# Shaping a minibinder for mosquito CTCF

How does a small helical protein grip a surface where lysines and arginines are interspersed with polar groups and exposed hydrophobic side chains? Any charge or polar group it buries gives up water and needs a suitable partner in return. That is the problem posed by this site on the transcriptional repressor CTCF from Culex pipiens, approached here with a 94-residue minibinder.

Target sequence: MNNISYDCEQCDATFKVEKNLRNHIKFKHLNMRKIQCSQCEFATITKTRLVNHVRSIHSKERPFHCPFCNFNANTNTGYFIHFRRHKSSGEAKEYHIRCGYCQETFLKDAVFEKHILQEHPERAIKV

Starting binder: SSEEEKVFAHVDKYFHGIANLFERGEFEAAAEAFYEVVKKALDKELAVLYILGQFAGDNERLREFIERNAKKMAKMSKEELAEVLEEFFNIFFE

Here is the predicted structure of the unmutated complex.
Amino acid sequence: MNNISYDCEQCDATFKVEKNLRNHIKFKHLNMRKIQCSQCEFATITKTRLVNHVRSIHSKERPFHCPFCNFNANTNTGYFIHFRRHKSSGEAKEYHIRCGYCQETFLKDAVFEKHILQEHPERAIKV
Amino acid sequence: SSEEEKVFAHVDKYFHGIANLFERGEFEAAAEAFYEVVKKALDKELAVLYILGQFAGDNERLREFIERNAKKMAKMSKEELAEVLEEFFNIFFE
């Protein structure tokens, strides 16, 4: 008899998990801040999707270079998926990114993004 | 590779729809759409990685979730996926 349903009081939505109802209310019924692309009408609730959008749609640069092969990517998502194959094959023990602008390597995307802002500000995505 | 490009192109046709459903809080519909896209992909695990990776971005908890779960998610039923996707998006909305 596990018929517990978490019903929205403001619309027809129902949920199996209370946290999903809270997120629905936050997203649908409260002022959820959207971040606007400065170059087109695209908007999203996350900085990550906005940065990936700008890199995919408005930029030709491919700053994510693989240290193990000739692959380069324009977004962290595309690079993450590519690099996973080097980990699966045993060629790499841990995640690496080579900067396409200066060849320095990084173990985390957040550190690499900060590096671009600090060392390659002319290349940084302005959001 | 050519196979990866085909999977990405397949997902890209539907990804905006899936993302819009999630951003509007229509999680049950988003999970169903996710299932249908993955079911028809040439490489189901790669499709899972690509869809969820776009939400995860550089979030390490979400990336670890994807790495742990993508292979088994590729084989899950719609009902099983709904449960795992709820778990993923609970982290995403933190």
């Amino acid at each position: 008899m596990n018929n517990i349903s978490y019903d929205c009081e403001q619309c027809d939505a129902t949920f199996k998990v209370e946290k999903n109802l809270r997120n629905h209310i936050k997203f649908k019924h409260l002022n959820m801040r959207k971040i606007q692309c400065s170059q087109c009408e695209f908007a999203t609730i996350t900085k990550t999707r906005l940065v990936n959008h700008v890199r995919s749609i408005h930029s030709k640069e491919r700053p994510f270079h693989c240290p193990f092969c000739n692959f380069n990517a324009n977004t962290n998502t595309g690079y993450f998926i590519h690099f996973r194959r080097h980990k699966s094959s045993g060629e790499a023990k841990e995640y690496h990114i080579r900067c396409g602008y200066c060849q320095e390597t990084f173990l985390k995307d957040a550190v690499f993004e900060k590096h671009i802002l600090q060392e390659h500000p002319e290349r940084a995505i302005k959001v | 590779s050519s196979e990866e490009e085909k999977v990405f192109a397949h997902v890209d046709k539907y990804f905006h729809g899936i993302a819009n459903l999630f951003e509007r809080g229509e999680f049950e519909a988003a999970a169903e759409a996710f299932y249908e896209v993955v079911k028809k992909a040439l490489d189901k695990e790669l499709a899972v990685l690509y869809i969820l990776g776009q939400f995860a971005g550089d979030n390490e908890r979400l990336r670890e979730f994807i790495e742990r779960n993508a292979k088994k998610m590729a084989k899950m039923s719609k009902e099983e996926l709904a449960e795992v996707l709820e778990e993923f998006f609970n982290i995403f909305f933190e």

All structures and binding outcomes here are computed from models of the two proteins together, and none is measured. Each step mutates the running best, initially the starting binder, and is compared with it. Mutations always refer to the binder.

## 1. R24F

Binder R24, in helix 1, only grazes target F27 and K28. What happens with phenylalanine in its place?

Result: R24F is predicted to boost binding and becomes the running best. The ring rests against target F27 and K28, its backbone hydrogen-bonds to target H24, and binder E23 gains hydrogen bonds to target I45 and T46. An aromatic ring probably suits this patch better than a positive charge beside a lysine.

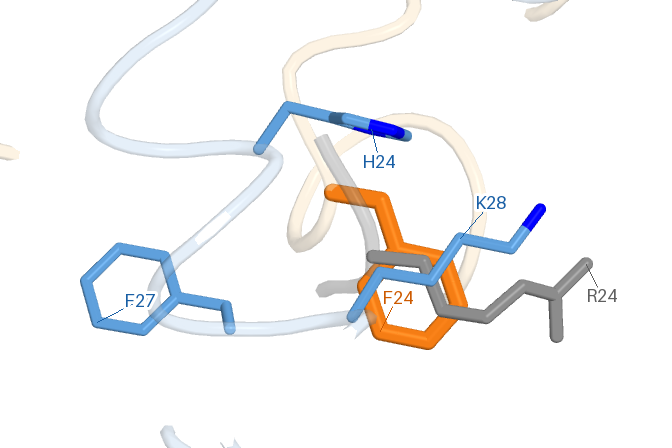
R24F beside target H24, F27 and K28, with the old side chain gray, the new one orange and target residues blue. The close-ups each come from a single predicted structure, whose polar contacts are dashed; the text goes by what most predictions agree on, which may be fewer bonds.

## 2. E60M

Binder E60, in helix 4, lies against target K108. How does methionine compare?

Result: The variant comes out behind in the prediction and is set aside. M60 makes no lasting target contact, and the loss of a negative charge near the lysine may be the cost.

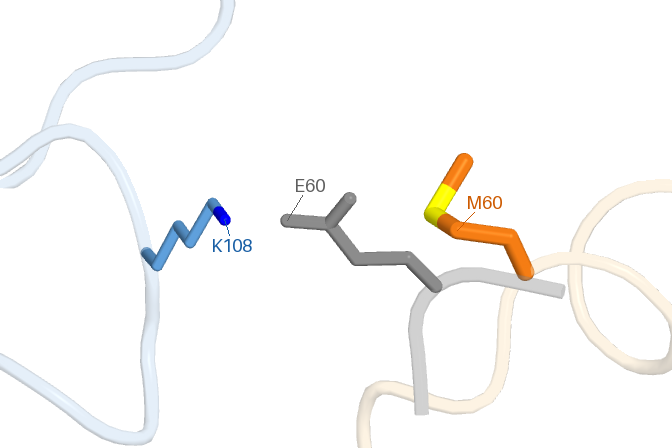
E60M with target K108.

## 3. E3S/L46V

Binder E3, in helix 1, has no consistent target partner, while L46, in helix 3, touches target I81. What do two smaller side chains do?

Result: The pair is predicted to bind far more tightly, and both mutations enter the running best. S3 also lacks a partner, and V46 only brushes target I81. These contacts do not explain the gain, and neither mutation can be credited alone.

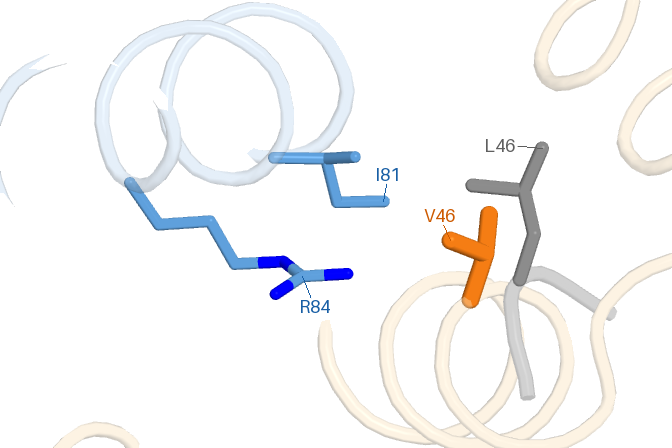
L46V with target I81 and R84.

## 4. F55H

Binder F55, in helix 3, makes glancing contact with target T48. What if its ring becomes the more polar histidine?

Result: Predicted binding diminishes, so F55 stays. H55 leans on target R49, which loses its contacts with binder H16, A19 and N20, although salt bridges form to target K34 and R62. A polar ring may be a poor match for this spot.

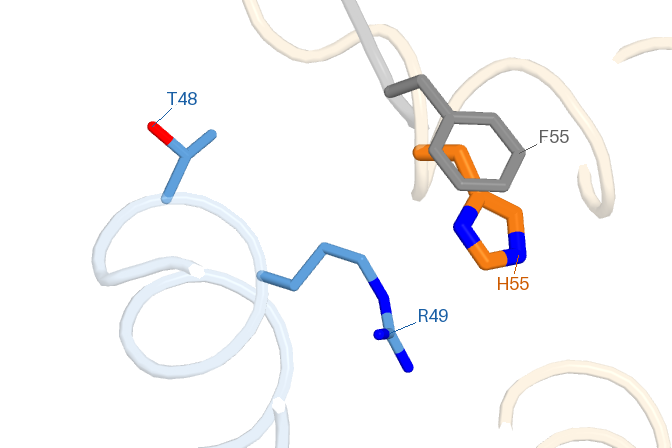
F55H with target T48 and R49.

## 5. H16D/E23D

In helix 1, binder H16 touches target F42 and hydrogen-bonds to target R49. Binder E23 hydrogen-bonds to target T44, T46 and the I45 backbone, and forms a salt bridge with R49. What if both become aspartate?

Result: This design is predicted to bind more weakly and is dropped. The binder shifts, and D16 touches target F42 and H53. D23 keeps the salt bridge but loses the hydrogen bonds, plausibly through shorter reach, though either mutation could be responsible.

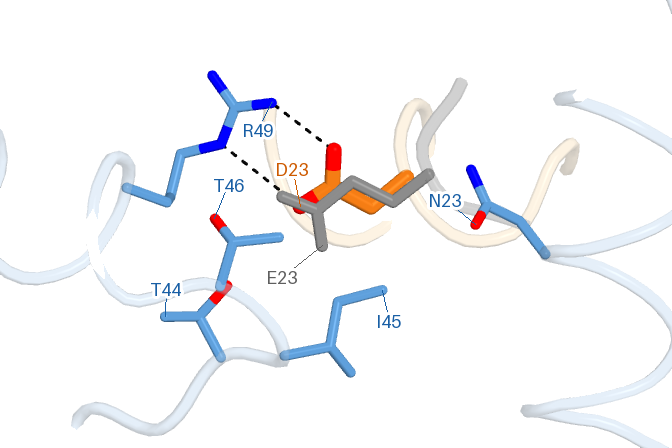
E23D with target T44, I45, T46 and R49.

## 6. G57R

Binder G57, in the loop after helix 3, hydrogen-bonds through its backbone to target N76. How does arginine fare here?

Result: It comes out far behind in the prediction, and glycine stays. R57 touches target T48, but the backbone bond disappears, as do several binder contacts with target R49. The loop may need glycine's flexibility, and added positive charge is probably unwelcome on this basic surface.

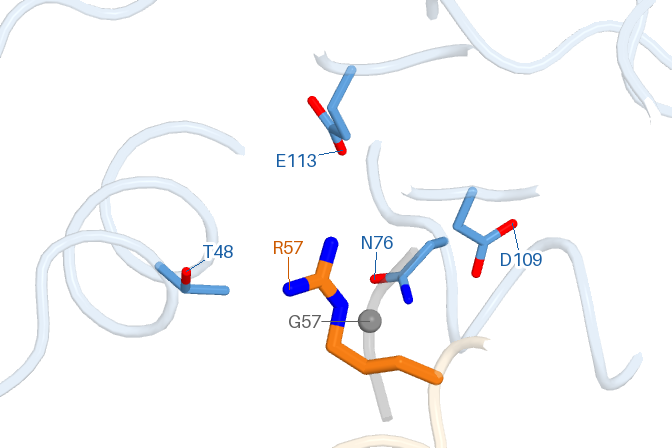
G57R with target T48, N76, D109 and E113.

## 7. E23Y/F93S

Binder E23 bonds to target T44, I45, T46 and R49, while binder F93, in helix 5, sits against that same I45. What follows from tyrosine and serine at these positions?

Result: Binding is predicted to be much weaker, and neither mutation is kept. Y23 meets target F27 and hydrogen-bonds to target R49, while S93 bonds to target K19 and N20. These contacts seem not to repay the lost glutamate network and hydrophobic packing, though the two effects cannot be separated.

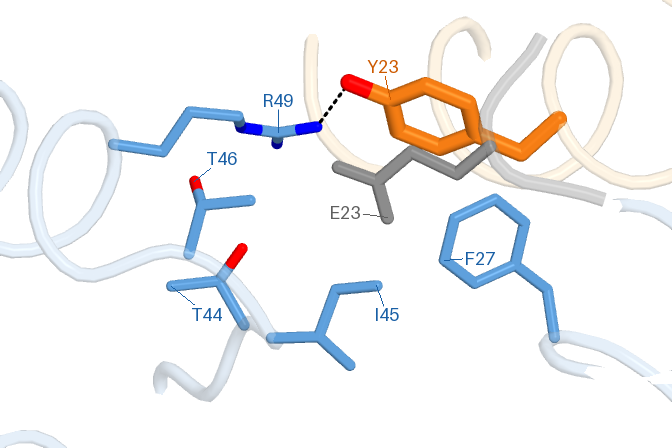
E23Y with target F27, T44, I45, T46 and R49.

## 8. E86K

Binder E86, in helix 5, hydrogen-bonds to target N20. What does reversing its charge do?

Result: E86K is predicted to diminish binding sharply, leaving the running best unchanged. K86 finds no stable partner, and contacts between helix 1 and target R49 also lapse. Lysine cannot accept a hydrogen bond as glutamate does, and nearby target lysines may repel it.

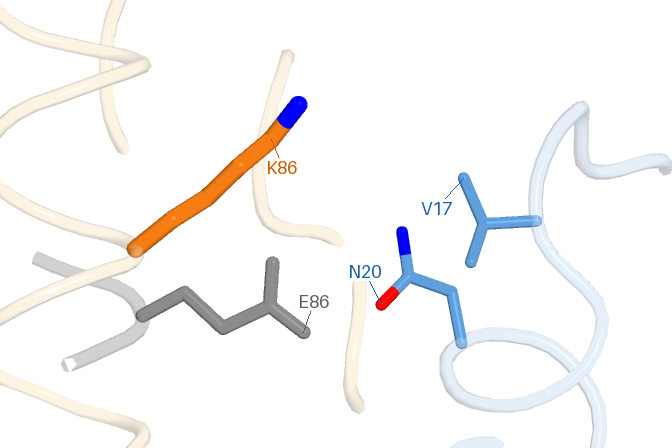
E86K with target V17 and N20.

## 9. E26R

Binder E26, in the loop after helix 1, touches target A13 and F15, hydrogen-bonds to target H24 and pairs with the charge of target K28. What is the effect of arginine?

Result: The mutation comes out behind in the prediction and is discarded. R26 holds none of those contacts, and binder E23 loses bonds to target I45 and T46. Turning attraction to the lysine into repulsion is a likely cause.

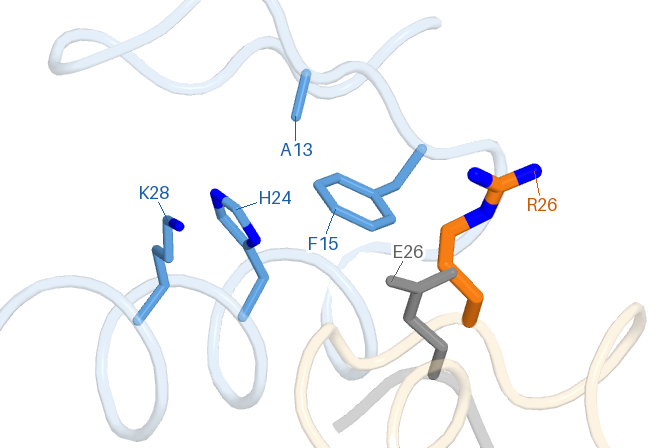
E26R with target A13, F15, H24 and K28.

## 10. F55L

Binder F55 still just skims target T48. How does leucine do in its place?

Result: F55L comes out ahead in the prediction and joins the running best. L55 nestles against target R49 and hydrogen-bonds to it through the backbone, while binder E5, D12 and N20 gain contacts with target R62, I57 and K34, respectively. Binder H16, A19 and N20 release target R49 just as they do with F55H, so that loss cannot explain the difference. A compact aliphatic side chain may simply fit better than either ring.

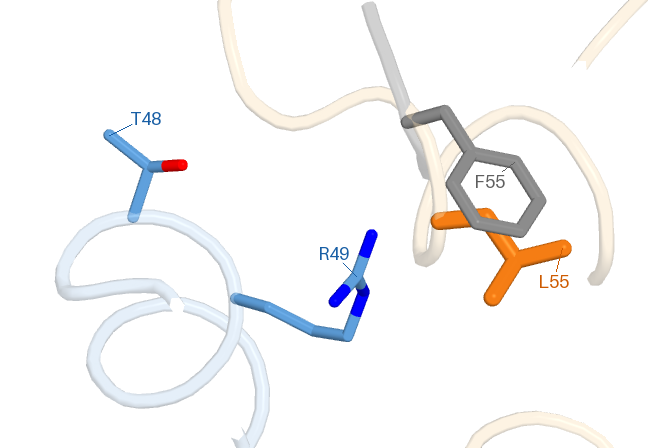
F55L with target T48 and R49.

## 11. E45W/E83Q

Binder E45, in helix 3, forms a salt bridge with target R84, and binder E83, in helix 5, lightly touches target K16. What happens when both lose their charge?

Result: The design is predicted to bind far more weakly and is not kept. W45 has no persistent target contact, while Q83 still grazes target K16. The missing salt bridge is a plausible cause, but neither mutation is tested alone.

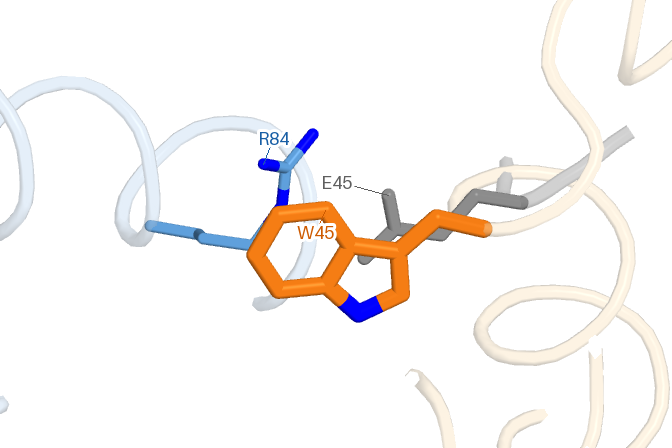
E45W with target R84.

## 12. E67R

Binder E67, in helix 4, has only marginal contact with target F80. What does arginine bring?

Result: Predicted binding falls steeply, so E67 remains. R67 settles on no target residue, and the contacts of helix 1 with target K34, I57 and R62 are lost. The glutamate may contribute through longer-range attraction to the basic target.

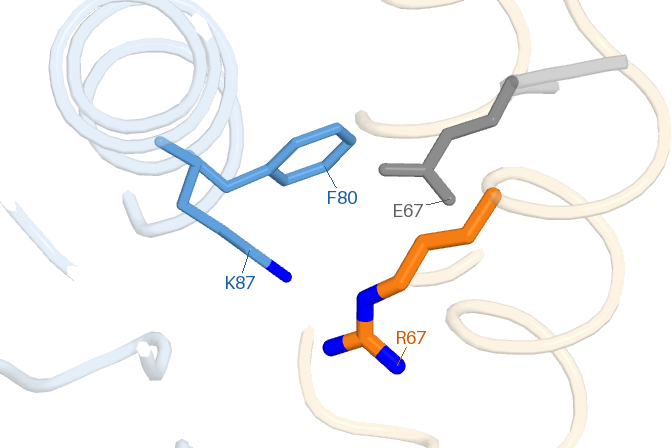
E67R with target F80 and K87.

## 13. Y50N/E60K

Binder Y50, in helix 3, covers target T77 and I81, while binder E60 now sits near the like charge of target D109. How do asparagine and lysine fare together?

Result: They come out far behind in the prediction, and both are dropped. The model cannot place this binder reliably, so its new contacts are unknown. Removing a large aromatic side chain could be costly, but the charge reversal may also contribute.

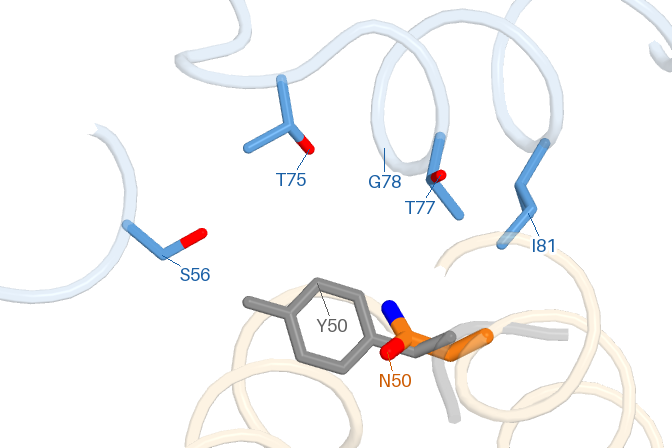
Y50N with target T75, T77, G78 and I81.

## 14. Q54I/K78R

Binder Q54, in helix 3, touches target N52 and hydrogen-bonds to target T77 through both side chain and backbone. Binder K78, in helix 5, has no regular target contact. What do isoleucine and arginine change?

Result: The pair is predicted to diminish binding greatly and is set aside. I54 keeps the backbone bond and packing at target T77, and R78 stays unengaged. Isoleucine's inability to form the side-chain hydrogen bond may matter most, although the mutations are not separated.

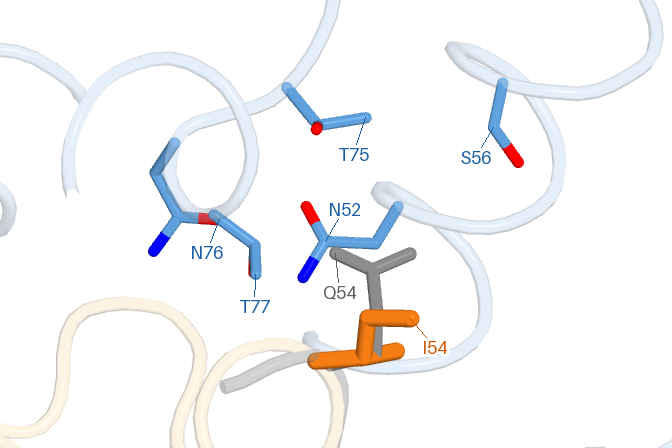
Q54I with target N52, S56, T75, N76 and T77.

## 15. E67L

Binder E67 sits at the edge of target F80. What if it becomes a hydrophobic leucine?

Result: E67L is predicted to bind much more weakly, and the running best stands. L67 does lie against target F80, but binder Q54 loses its hydrogen bonds to target T77. Since arginine also fares badly here, the negative charge itself probably matters.

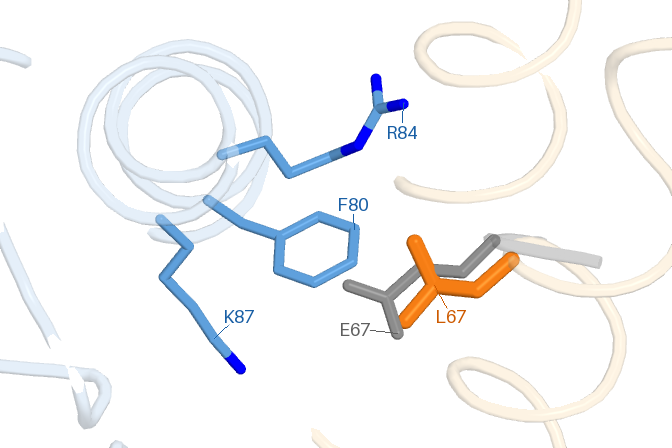
E67L with target F80, R84 and K87.

## 16. E86K/F92H

Binder E86 now hydrogen-bonds to target N20 and the backbone of target K16. Further along helix 5, binder F92 rests on target T46 and R49. What comes of changing both?

Result: The prediction puts this variant far behind, and it is discarded. K86 loses its partners, while H92 trades packing for a hydrogen bond to target R49. Given step 8, E86K may be enough to explain the drop, leaving the effect of F92H uncertain.

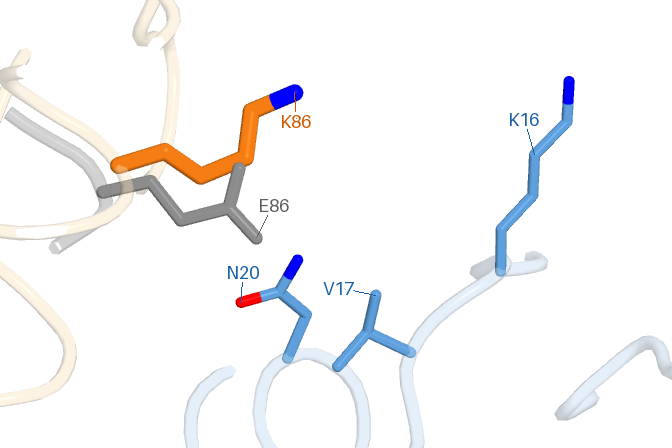
E86K with target K16, V17 and N20.

## 17. N90D

Binder N90, in helix 5, hydrogen-bonds to target N20 and, through its backbone, to target K19. How does the similarly shaped but charged aspartate compare?

Result: N90D is predicted to diminish binding and is not carried forward. D90 keeps the backbone bond and adds a salt bridge to target K19, but loses the bond to target N20. Helix 1 also loses contacts with target I57 and R62. The new charge pair may be worth less than the amide's hydrogen bond.

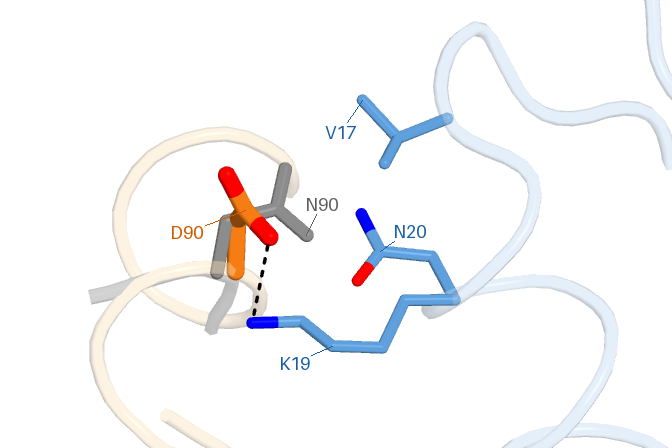
N90D with target V17, K19 and N20.

## 18. E4D

Binder E4, in helix 1, forms a salt bridge with target R85. What does a shorter acid do?

Result: Predicted binding is essentially unchanged, and the running best keeps E4. D4 preserves the salt bridge, suggesting that this position tolerates either length.

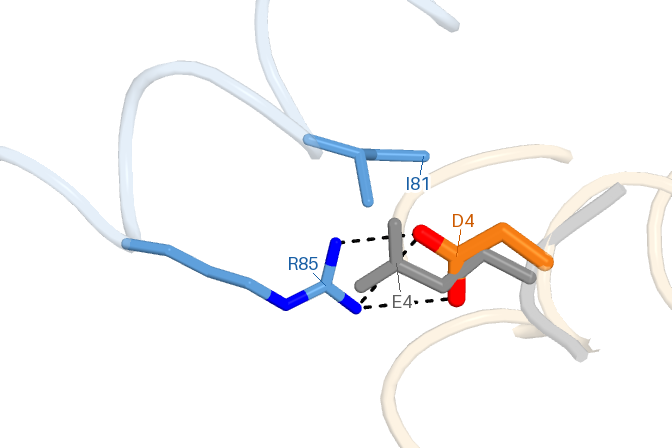
E4D with target I81 and R85.

## Which design ranks highest?

The overall best is E3S/R24F/L46V/F55L, from step 10. It is predicted to bind far more tightly than the starting binder, and its interface is modelled with confidence.

Final binder: SSSEEKVFAHVDKYFHGIANLFEFGEFEAAAEAFYEVVKKALDKEVAVLYILGQLAGDNERLREFIERNAKKMAKMSKEELAEVLEEFFNIFFE

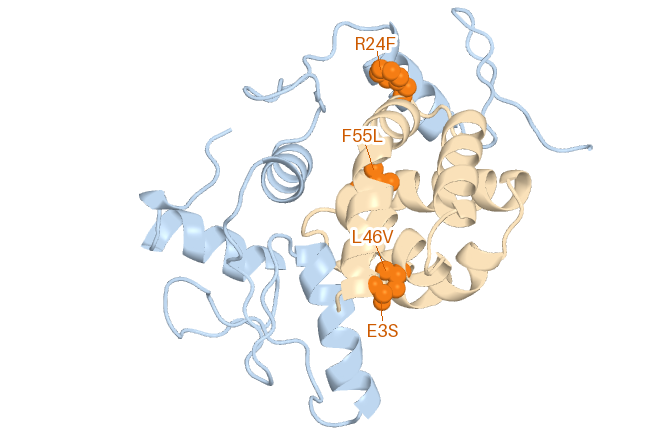
The final complex, with the target pale blue, the binder pale orange and the side chains of E3S/R24F/L46V/F55L as orange spheres.

## What does this target want from a binder?

The predictions favor hydrophobic contacts surrounded by well-placed acids. On the binder, they prefer phenylalanine at 24, against target F27 and K28, and leucine at 55, against target R49. Binder F8, L49 and Y50 gather around target I81, while binder F92 and F93 cover target T46 and I45. Binder S3 and V46 are favored as a pair, for reasons the contacts leave open.

Single mutations support keeping binder glutamates at 26, 60, 67 and 86, glycine at 57 and asparagine at 90, while either acid serves at 4. Paired mutations suggest, less directly, keeping binder E23 for its reach, E45 for its salt bridge, Y50 for its packing and Q54 for its hydrogen bonds.

The predictions disfavor new positive charges facing this basic target, histidine at binder position 55, and giving up an established acid or amide for one appealing contact, as in E67L and N90D.